Target, an endonuclease/exonuclease/phosphatase family protein from Vibrionaceae: MSLPEAGAIRQQLLAPDNPRFSKLAAIIQNQRPDILMLCEFDHPGNGGDDGALADFCHRYLGVAQHDQQPIDYPYRYCPPTNTGLASEYDLDGDGEVTLPNDAHGFGEHHGHFGFVILSRFPIVLDSVRSWQHLLWQSLPDNQMPVGYYSEAAVSTLRLSSKNHLLVPVKVGDEVLHLICAHPTPPVFDGDEKRNARRNHDELKLLQAIIDDAAYLVDDNGHQGGLKADSKFVVLGDLNADRQDGDGMKSAISELLFHPRIYRSVASGRMTPKSLGGRFLRPWQARKGRASEWTHISGLRLDYVLPSANLNVLQSGVFWPDKKDALRHLITDERGRERPQAGSDHRMVSVDIAL

Starting binder, an 81-residue minibinder: SRRRRRRDDDDYYDFIALFNFDGRSRLLMLKYAVKKPNFDKEELIREIEMMIGIYDDDDDDDEEDKRLLRELRRMLRRLRR

The predicted pose of the binder on its target:
């Protein structure tokens, strides 16, 4: 697979009529989210927009795609990230210190798999909290593989593979807190299970933020996480399915069943669903329901988890049925669900009333 | 299409969505997985077979798909030795 080099997504966005970006934009235009987290949107690793996000918004979202209507996001945030941030250490044990594996977060350049936030409502940037720098060793009861990393590596290795953010958004007179993360995939490691263990602990960090854990210290030195009465939504490709796939299941299960999470979205009547995933033929038997899948491997990986103190009115996975007029937005010209035609993930959404 | 609703003149719903826009980090991790000296061979075989199933189509004339399929099959042969 040939993957983009640094700035490649920006160059692809400058190309006229890119059919992949047209379909991705049409999905967003059709669904019309008020607040949107985009994972794996390449941007400068120290944060900010090098022009790529602005170009996507102007050239694609701002222009009608596949008979959808343009949409505008006046508030945009490109946070700093650990993806592709070079470390000094051989983290994958191959005897060399090279990207992408020897970064604090997997990536071929700093910012490679960062995430961005688009909003129709003001983002309160001065009140953003982050745990980008939090050391993996500092997490209580962490799952760092014992005897794998050198003592020097342990003393510097950050837990977050991208960032863990608390992003306040002002919605009228209310504040909605976005808890954003993109944990590492729990795969392609060795017997030490460094990626599965890291995914587990990135999910534990989300729980610590929700719990206002006293041991938690943000990047500005402020203790704790989110106050108990706050309204929040957890957003992310968490790379974890509590029933299927690789990885340690306890952390994703604890998060989904956390008392502060809206239970029926996590599991039950309001869990985001679709009819389109049932035609997928996973290579491994699945315990989970096809209606809840968010990835073409037959997994639920992508989550929008509102706090229990919100009203949830509706939820969905954008995965049109074979006969749906919108099916063509997730397929190539021959009707095949290919990653190159769009994404191997599906958009997940929840409608809330604050 | 998505339902649109207001409870009264000042109330409305807030639609919050997540979309993994590119979805390619996992595939790139696969490309570099064989450099790990203690990799999980059976895991790599499963993931490569899944990706071959996605891209394998006799009627596909996309050159990038053809190149990817050749790379995946080469990796699979190497792992099965």
């Amino acid at each position: 697979m040939s993957l983009p080099e640094a700035g490649a997504i920006r160059q692809q966005l400058l190309a006229p009529d890119n059919p992949r970006f047209s379909k991705l934009a049409a999905i967003i235009q059709n669904q019309r989210p008020d607040i949107l987290m985009l994972c794996e949107f390449d941007h400068p690793g120290n944060g900010g927009d090098d022009g790529a996000l602005a170009d996507f918004c102007h050239r694609y979202l701002g222009v009608a795609q596949h008979d959808q209507q343009p949409i505008d996001y006046p508030y945009r945030y490109c946070p700093p990230t650990n993806t592709g941030l070079a470390s000094e250490y051989d983290l994958d044990g191959d005897g060399e210190v090279t990207l992408p594996n020897d970064a604090h977060g997997f990536g071929e350049h700093h910012g490679h798999f960062g995430f961005v936030i688009l909003s129709r409502f003001p983002i309160v940037l001065d009140s953003v909290r982050s745990w980008q720098h939090l050391l993996w060793q500092s997490l209580p009861d962490n799952q760092m593989p014992v005897g794998y990393y050198s003592e020097a590596a342990v003393s510097t290795l950050r837990l977050s593979s991208k960032n863990h953010l608390l992003v306040p958004v002002k919605v009228g007179d209310e504040v909605l807190h976005l808890i954003c993360a993109h944990p590492t995939p729990p795969v392609f490691d060795g017997d030490e299970k460094r990626n599965a263990r890291r995914n587990h602990d990135e999910l534990k960090l989300l729980q610590a933020i929700i719990d206002d854990a006293a041991y938690l210290v943000d990047d500005n030195g402020h203790q704790g996480g989110l106050k108990a009465d706050s309204k929040f939504v957890v957003l992310g490709d968490l790379n974890a399915d509590r029933q299927d796939g690789d990885g340690m299941k306890s952390a994703i299960s604890e998060l989904l069943f956390h008392p502060r999470i809206y239970r029926s979205v996590a599991s039950g009547r309001m869990t985001p669903k679709s009819l389109g995933g049932r035609f997928l033929r996973p290579w491994q038997a699945r315990k989970g329901r096809a209606s809840e899948w968010t990835h073409i491997s037959g997994l639920r990986l992508d989550y929008v988890l509102p706090s229990a103190n919100l009203n949830v009115l509706q939820s969905g996975v954008f995965w049109p049925d074979k006969k749906d007029a919108l099916r063509h937005l997730i397929t190539d010209e021959r009707g095949r669900e290919r990653p190159q035609a769009g994404s191997d993930h599906r958009m997940v959404s929840v409608d809330i009333a604050l | 299409s998505r339902r649109r609703r207001r409870r009264d003149d000042d109330d409305y719903y807030d639609f919050i969505a997540l979309f993994n826009f590119d979805g390619r980090s996992r595939l790139l991790m696969l490309k570099y997985a064989v450099k790990k000296p203690n990799f999980d061979k059976e895991e790599l075989i499963r993931e490569i077979e899944m990706m071959i199933g996605i891209y394998d189509d006799d009627d596909d004339d996309d050159e990038e798909d053809k190149r990817l399929l050749r790379e995946l099959r080469r990796m699979l042969r190497r792992l099965r030795r």

The binder threaded a strand between the target's Ile35–Cys39 and Val348–Ile352 strands, and its helices lay against loops carrying Phe106, Phe188 and Trp283. All structures and effects described here were computed, not measured. Replaced residues belong to the binder and their contact partners to the target.

## L18V, E47Q

Leu18 sat in the strand against Met37 and Tyr303, while Glu47 lay on Phe188 near the like-charged Asp246. Introduced together, L18V and E47Q improved predicted binding, and this mutant became the current lead. Val18 traded Tyr303 for Val304, and Gln47 hydrogen-bonded to Asp246. Valine's preference for strands or relief of charge repulsion may have helped.

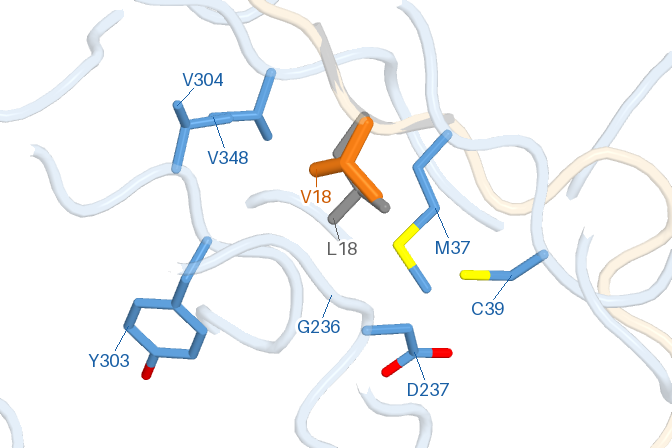
L18V near target Met37 and Val304, with the old side chain gray, the new one orange and target residues blue. The close-ups each come from a single predicted structure, whose polar contacts are dashed; the text goes by what most predictions agree on, which may be fewer bonds.

## R4I, E43A, L44K

Arg4 had no steady partner, but the second helix's Glu43 and Leu44 both touched Phe188. Our model suggested that these replacements hindered recognition. None of the new residues held a contact, probably loosening the grip on the Phe188 loop.

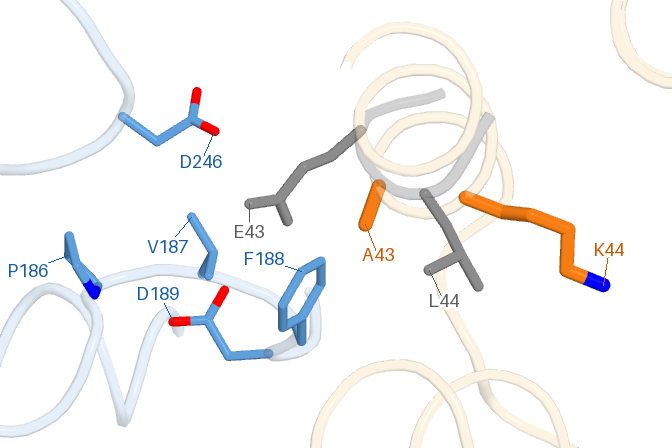
E43A and L44K near target Val187 and Phe188.

## F15G, N20T, D65T

In the strand, Phe15 leaned on Pro33 and Asn20 hydrogen-bonded to Glu40, Asp237 and His345. Asp65 grazed Gln340. With all three replacements, predicted engagement was enhanced, making this the current lead. Gly15 kept its backbone bonds, Thr20 lost the side-chain ones, and Thr65 remained peripheral. The binder's Asp60 and Asp61 gained salt bridges to Arg334 and Arg338, but the local contacts offered no clear explanation.

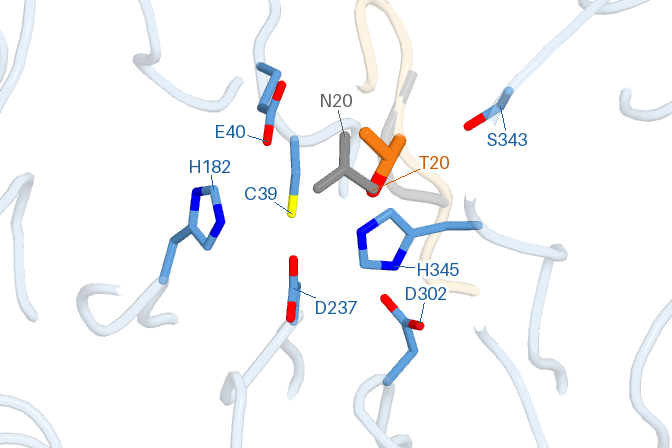
N20T near target Glu40, Asp237 and His345.

## R26Q, L28V, M29V

On the first helix, Arg26 hydrogen-bonded to Asn239, Leu28 touched Leu3 and Phe113, and Met29 spanned Phe106, Pro185 and Phe188. This mutant underperformed the current lead in the prediction. Gln26 lost Asn239, Val28 lost Leu3 and Val29 lost Pro185. Shortening all three together, with two helix-disfavoring valines, may have cost too much.

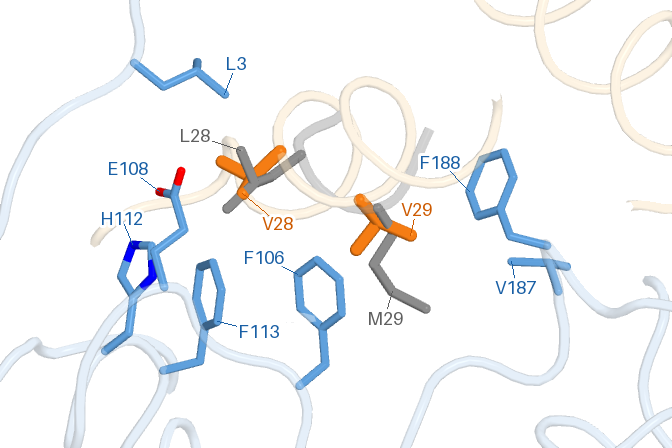
L28V and M29V near target Phe106, Phe113 and Phe188.

## K36M, M50Y

The loop residue Lys36 bonded to the Phe188 backbone, and Met50 rested on Trp283. Once K36M and M50Y were introduced, predicted binding stayed about the same, so neither was kept. Met36 only brushed Asp92, whereas Tyr50 added packing and a bond to the Ile296 backbone, perhaps offsetting the loss.

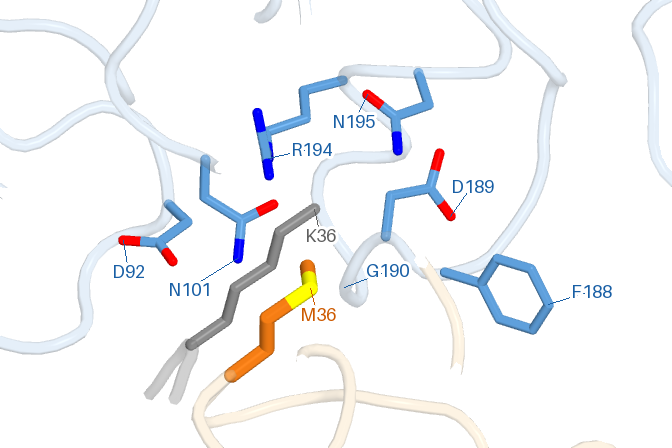
K36M near target Asp92 and Phe188.

## R4E, E43Q

Arg4 skimmed Gln314, and Glu43 bonded to the Phe188 backbone near Asp189 and Asp246. The mutant's complex was predicted to form as readily as before. Glu4 held no contact, and Gln43 kept the bond, suggesting that position 43 needed a polar group more than a charge.

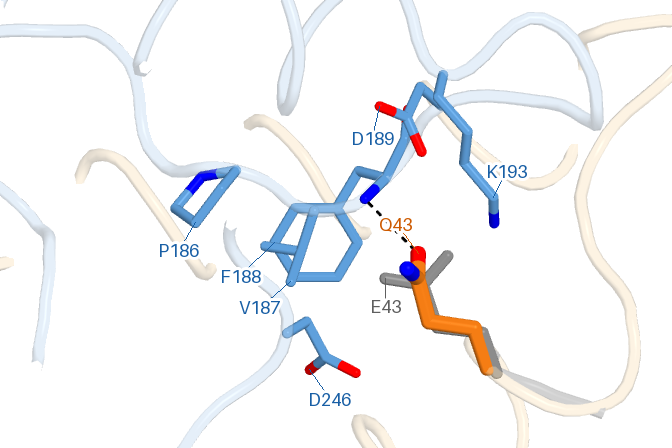
E43Q near target Phe188, Asp189 and Asp246.

## R5N, R24Q, Y55I

Arg5 grazed Arg32, Arg24 lay near the like-charged Arg20, and Tyr55 covered Pro339 and Gln340. These replacements had no appreciable effect on predicted binding. Asn5 was free, while Gln24 and Ile55 kept backbone bonds to Glu40 and Arg338, which presumably depended little on their side chains.

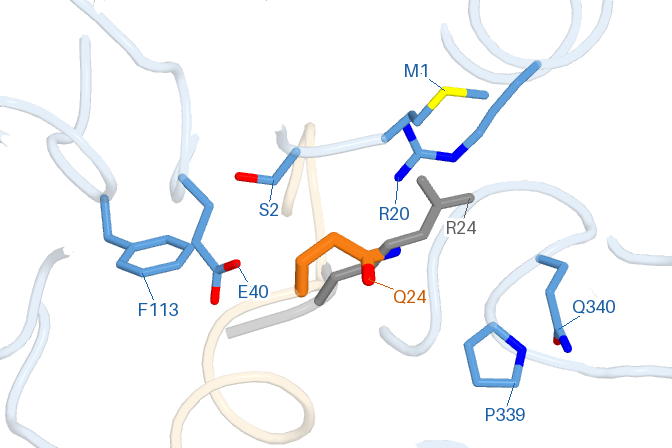
R24Q near target Arg20 and Glu40.

## F21L, K36R, F39P

Just past the strand, Phe21 filled a hydrophobic pocket lined by Leu24, Leu38 and Phe41. Lys36 touched Asp92 and Asp189, and Phe39 brushed Gly190. Our model suggested enhanced recognition, and the mutant became the current lead. Leu21 stayed in the pocket, Arg36 reached Tyr148 and formed a salt bridge with Glu192, and Pro39 hardly touched the target. The binder's Thr20 also gained bonds to Asp237 and Asp302. The added polar contacts or a stiffer loop could have contributed.

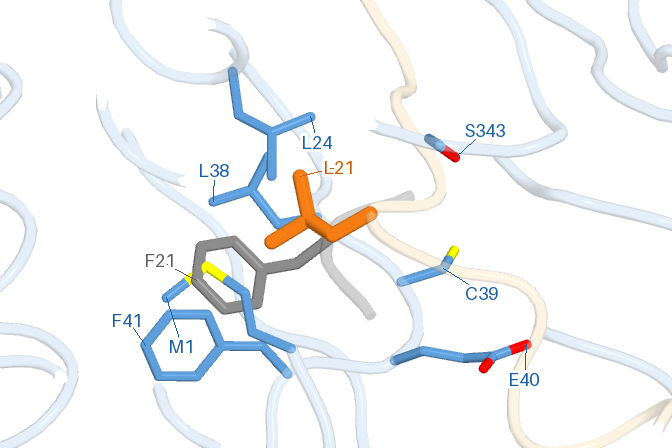
F21L near target Leu24, Leu38 and Phe41.

## R3Y, M29Q, I54L

Arg3 lay near Arg32 and Arg120, Met29 touched Phe106, Pro185 and Phe188, and Ile54 met Ile296. Predicted engagement was preserved, and the current lead stood. Tyr3 had no partner, Gln29 kept both phenylalanines and Leu54 kept Ile296, so the Pro185 contact seemed dispensable.

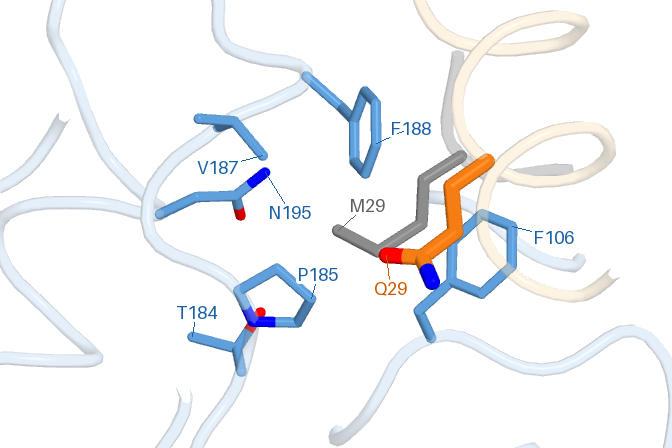
M29Q near target Phe106, Pro185 and Phe188.

## A17W, L21V, D22E

Ala17 faced Pro33 and Met347, Leu21 occupied the pocket, and Asp22 bonded to Met1, Ser2 and Arg20. This mutant fell behind the current lead in the prediction. Trp17 added contacts, but Val21 packed only on Leu38, and Glu22 lost Met1 and Ser2 while keeping its Arg20 salt bridge. An underfilled pocket, the lost bonds or crowding could each have been responsible.

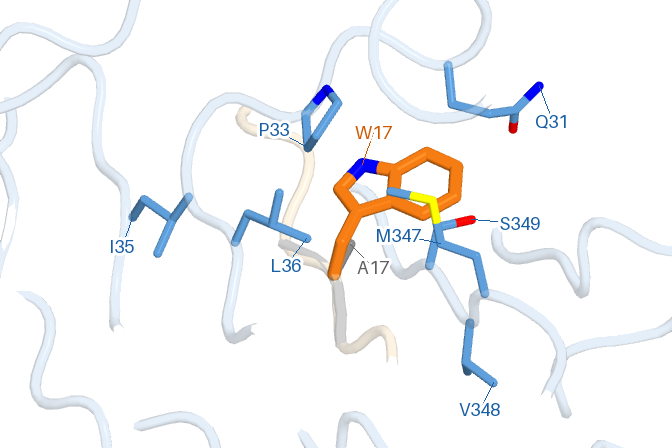
A17W near target Gln31, Pro33 and Met347.

## D14I, R26Q, E43Q

Asp14 began the strand near the like-charged Asp34, Arg26 bonded to Asn239, and Glu43 held the Phe188 loop. With these replacements, predicted binding stayed about level, and none was carried forward. Ile14 packed more widely, including on Ile35 and Val171, and Gln43 added a bond to Asp189. Gln26 lost Asn239, possibly cancelling those gains.

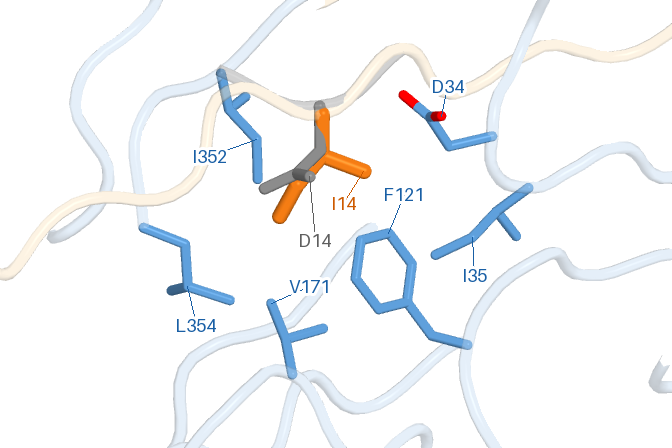
D14I near target Ile35, Phe121 and Val171.

## R3Y, G53Y

Arg3 sat near two target arginines, and Gly53, in the second helix, had no partner. The complex was predicted to form just as readily. Tyr3 lay on Arg120 and Tyr53 on Arg281 and Trp283, so extra packing at these edges apparently added little.

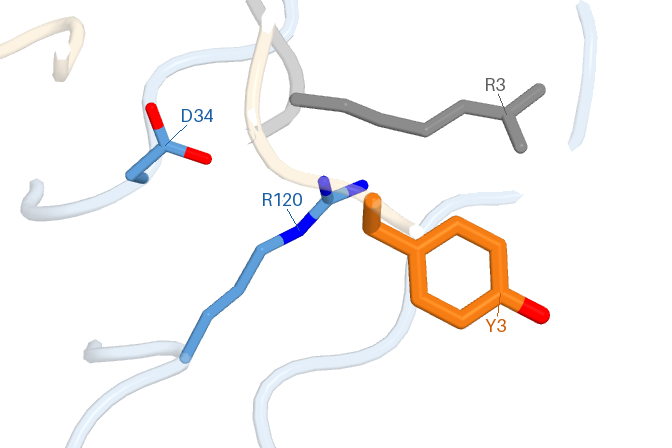
R3Y near target Asp34 and Arg120.

## D22Q, D40E

Asp22 linked Met1 and Ser2 with Arg20, and Asp40 formed a salt bridge with Lys193. The two replacements severely impaired predicted binding. Glu40 in the binder kept its bridge, although it lost a backbone bond to Asp189. Gln22 merely brushed Arg20, and the binder's Thr20 lost its bonds to Asp237 and Asp302. Disruption around position 22 seemed the likelier cause.

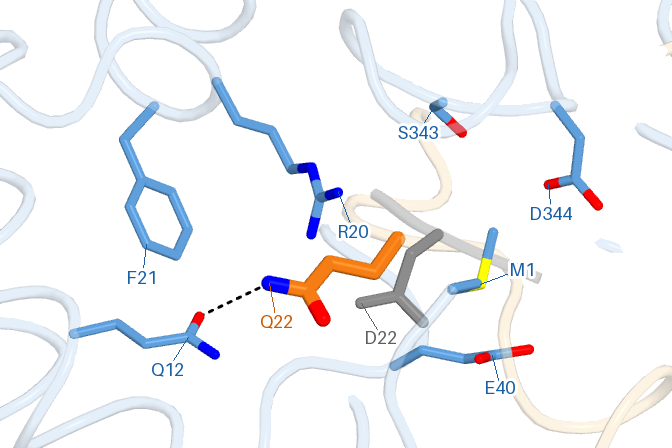
D22Q near target Met1, Arg20 and Glu40.

## Y13V, L21R, P39K

Tyr13 rested on Leu313, Leu21 sat in the pocket, and Pro39 skimmed Gly190. Our model suggested that this combination hindered recognition. Arg21 reached Asp42 but placed a charge among hydrophobic side chains, while Lys39 stayed peripheral. Val13 took over the backbone pairing with Ile352 from the binder's Asp14, so a shifted strand may also have hurt.

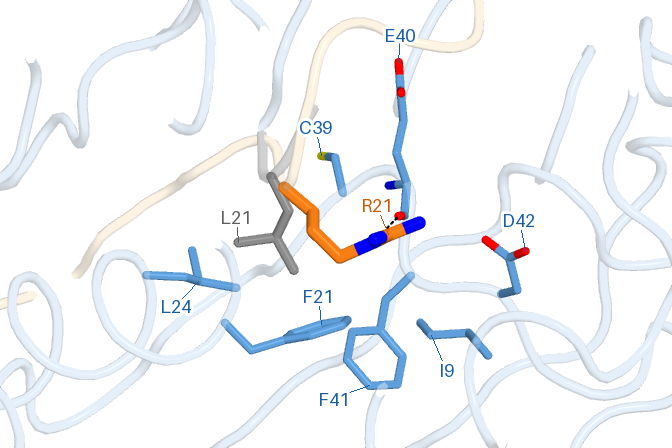
L21R near target Leu24, Phe41 and Asp42.

## A17I, L30I, N38E

Ala17 faced Pro33 and Met347, Leu30 touched Phe188, and Asn38 made a backbone bond with Asp191. Predicted engagement was greatly impaired. The mutant could not be placed reliably on the target, so no contacts could explain the drop. Bulk at position 17 alone seemed insufficient, since Trp17 had been accommodated.

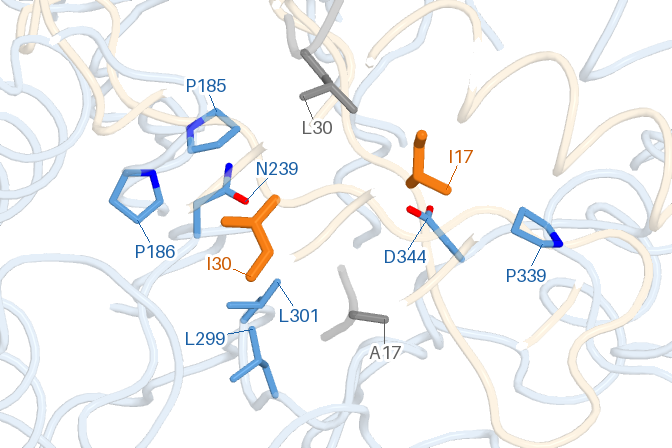
A17I and L30I laid onto the current lead's pose, with target Pro185, Asn239 and Leu301 drawn.

## F19L, M29Q, Y55W

Phe19 projected from the strand toward Leu24, Ile27, Ile28 and Met347. Met29 touched Pro185, and Tyr55 lay on Pro339. The mutant matched the current lead in the prediction. Leu19 packed only on Met347 and Gln29 lost Pro185, while Trp55 gained a bond to Gln340, perhaps compensating.

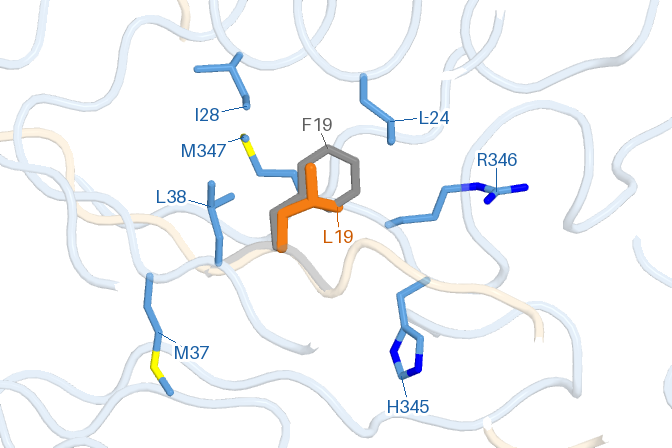
F19L near target Leu24, Ile28 and Met347.

## R7Y, F19L, R24Q

Arg7 had no partner, Phe19 touched Leu24, Ile27, Ile28 and Met347, and Arg24 grazed Glu40. Predicted binding again stayed about the same. Tyr7 and Gln24 were free, and Leu19 kept Ile28, Met347 and its backbone bonds, suggesting that the aromatic ring was optional.

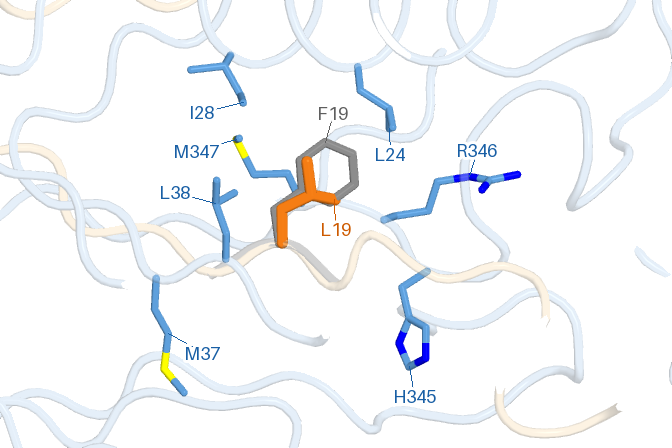
F19L near target Ile28, Met37 and Met347.

## The final design

The best design carried F15G, L18V, N20T, F21L, K36R, F39P, E47Q and D65T, and its predicted binding was far better than the starting binder's.

Final sequence: SRRRRRRDDDDYYDGIAVFTLDGRSRLLMLKYAVKRPNPDKEELIRQIEMMIGIYDDDDDDDEETKRLLRELRRMLRRLRR

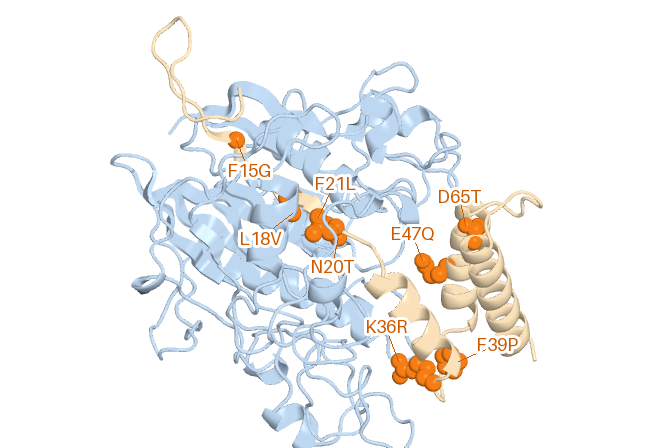
The final complex, with the target pale blue, the binder pale orange and side chains differing from the start as orange spheres.

## What the target wanted

Because replacements came in groups, single-position preferences remained inferences. The predictions favored a binder strand at positions 14–20 paired with both target strands, with hydrophobic residues at 16, 18 and 19, a small one at 17 and threonine at 20. They favored leucine over valine or arginine in the pocket at 21, and aspartate at 22 beside the target's Arg20.

Along the helices, the best predictions had hydrophobic residues at 28, 30 and 44 against the target's Phe106, Phe113 and Phe188, and methionine or glutamine at 29. The target's acidic loops suited arginine at 36, a hydrogen-bonding side chain at 43 and neutral glutamine at 47.

Changes to the binder's N-terminal arginines and extra aromatics at the edges brought no predicted gain. The predictions argued against disturbing positions 21 and 22, trimming several first-helix side chains at once, giving up contacts with the Phe188 loop, or combining A17I, L30I and N38E.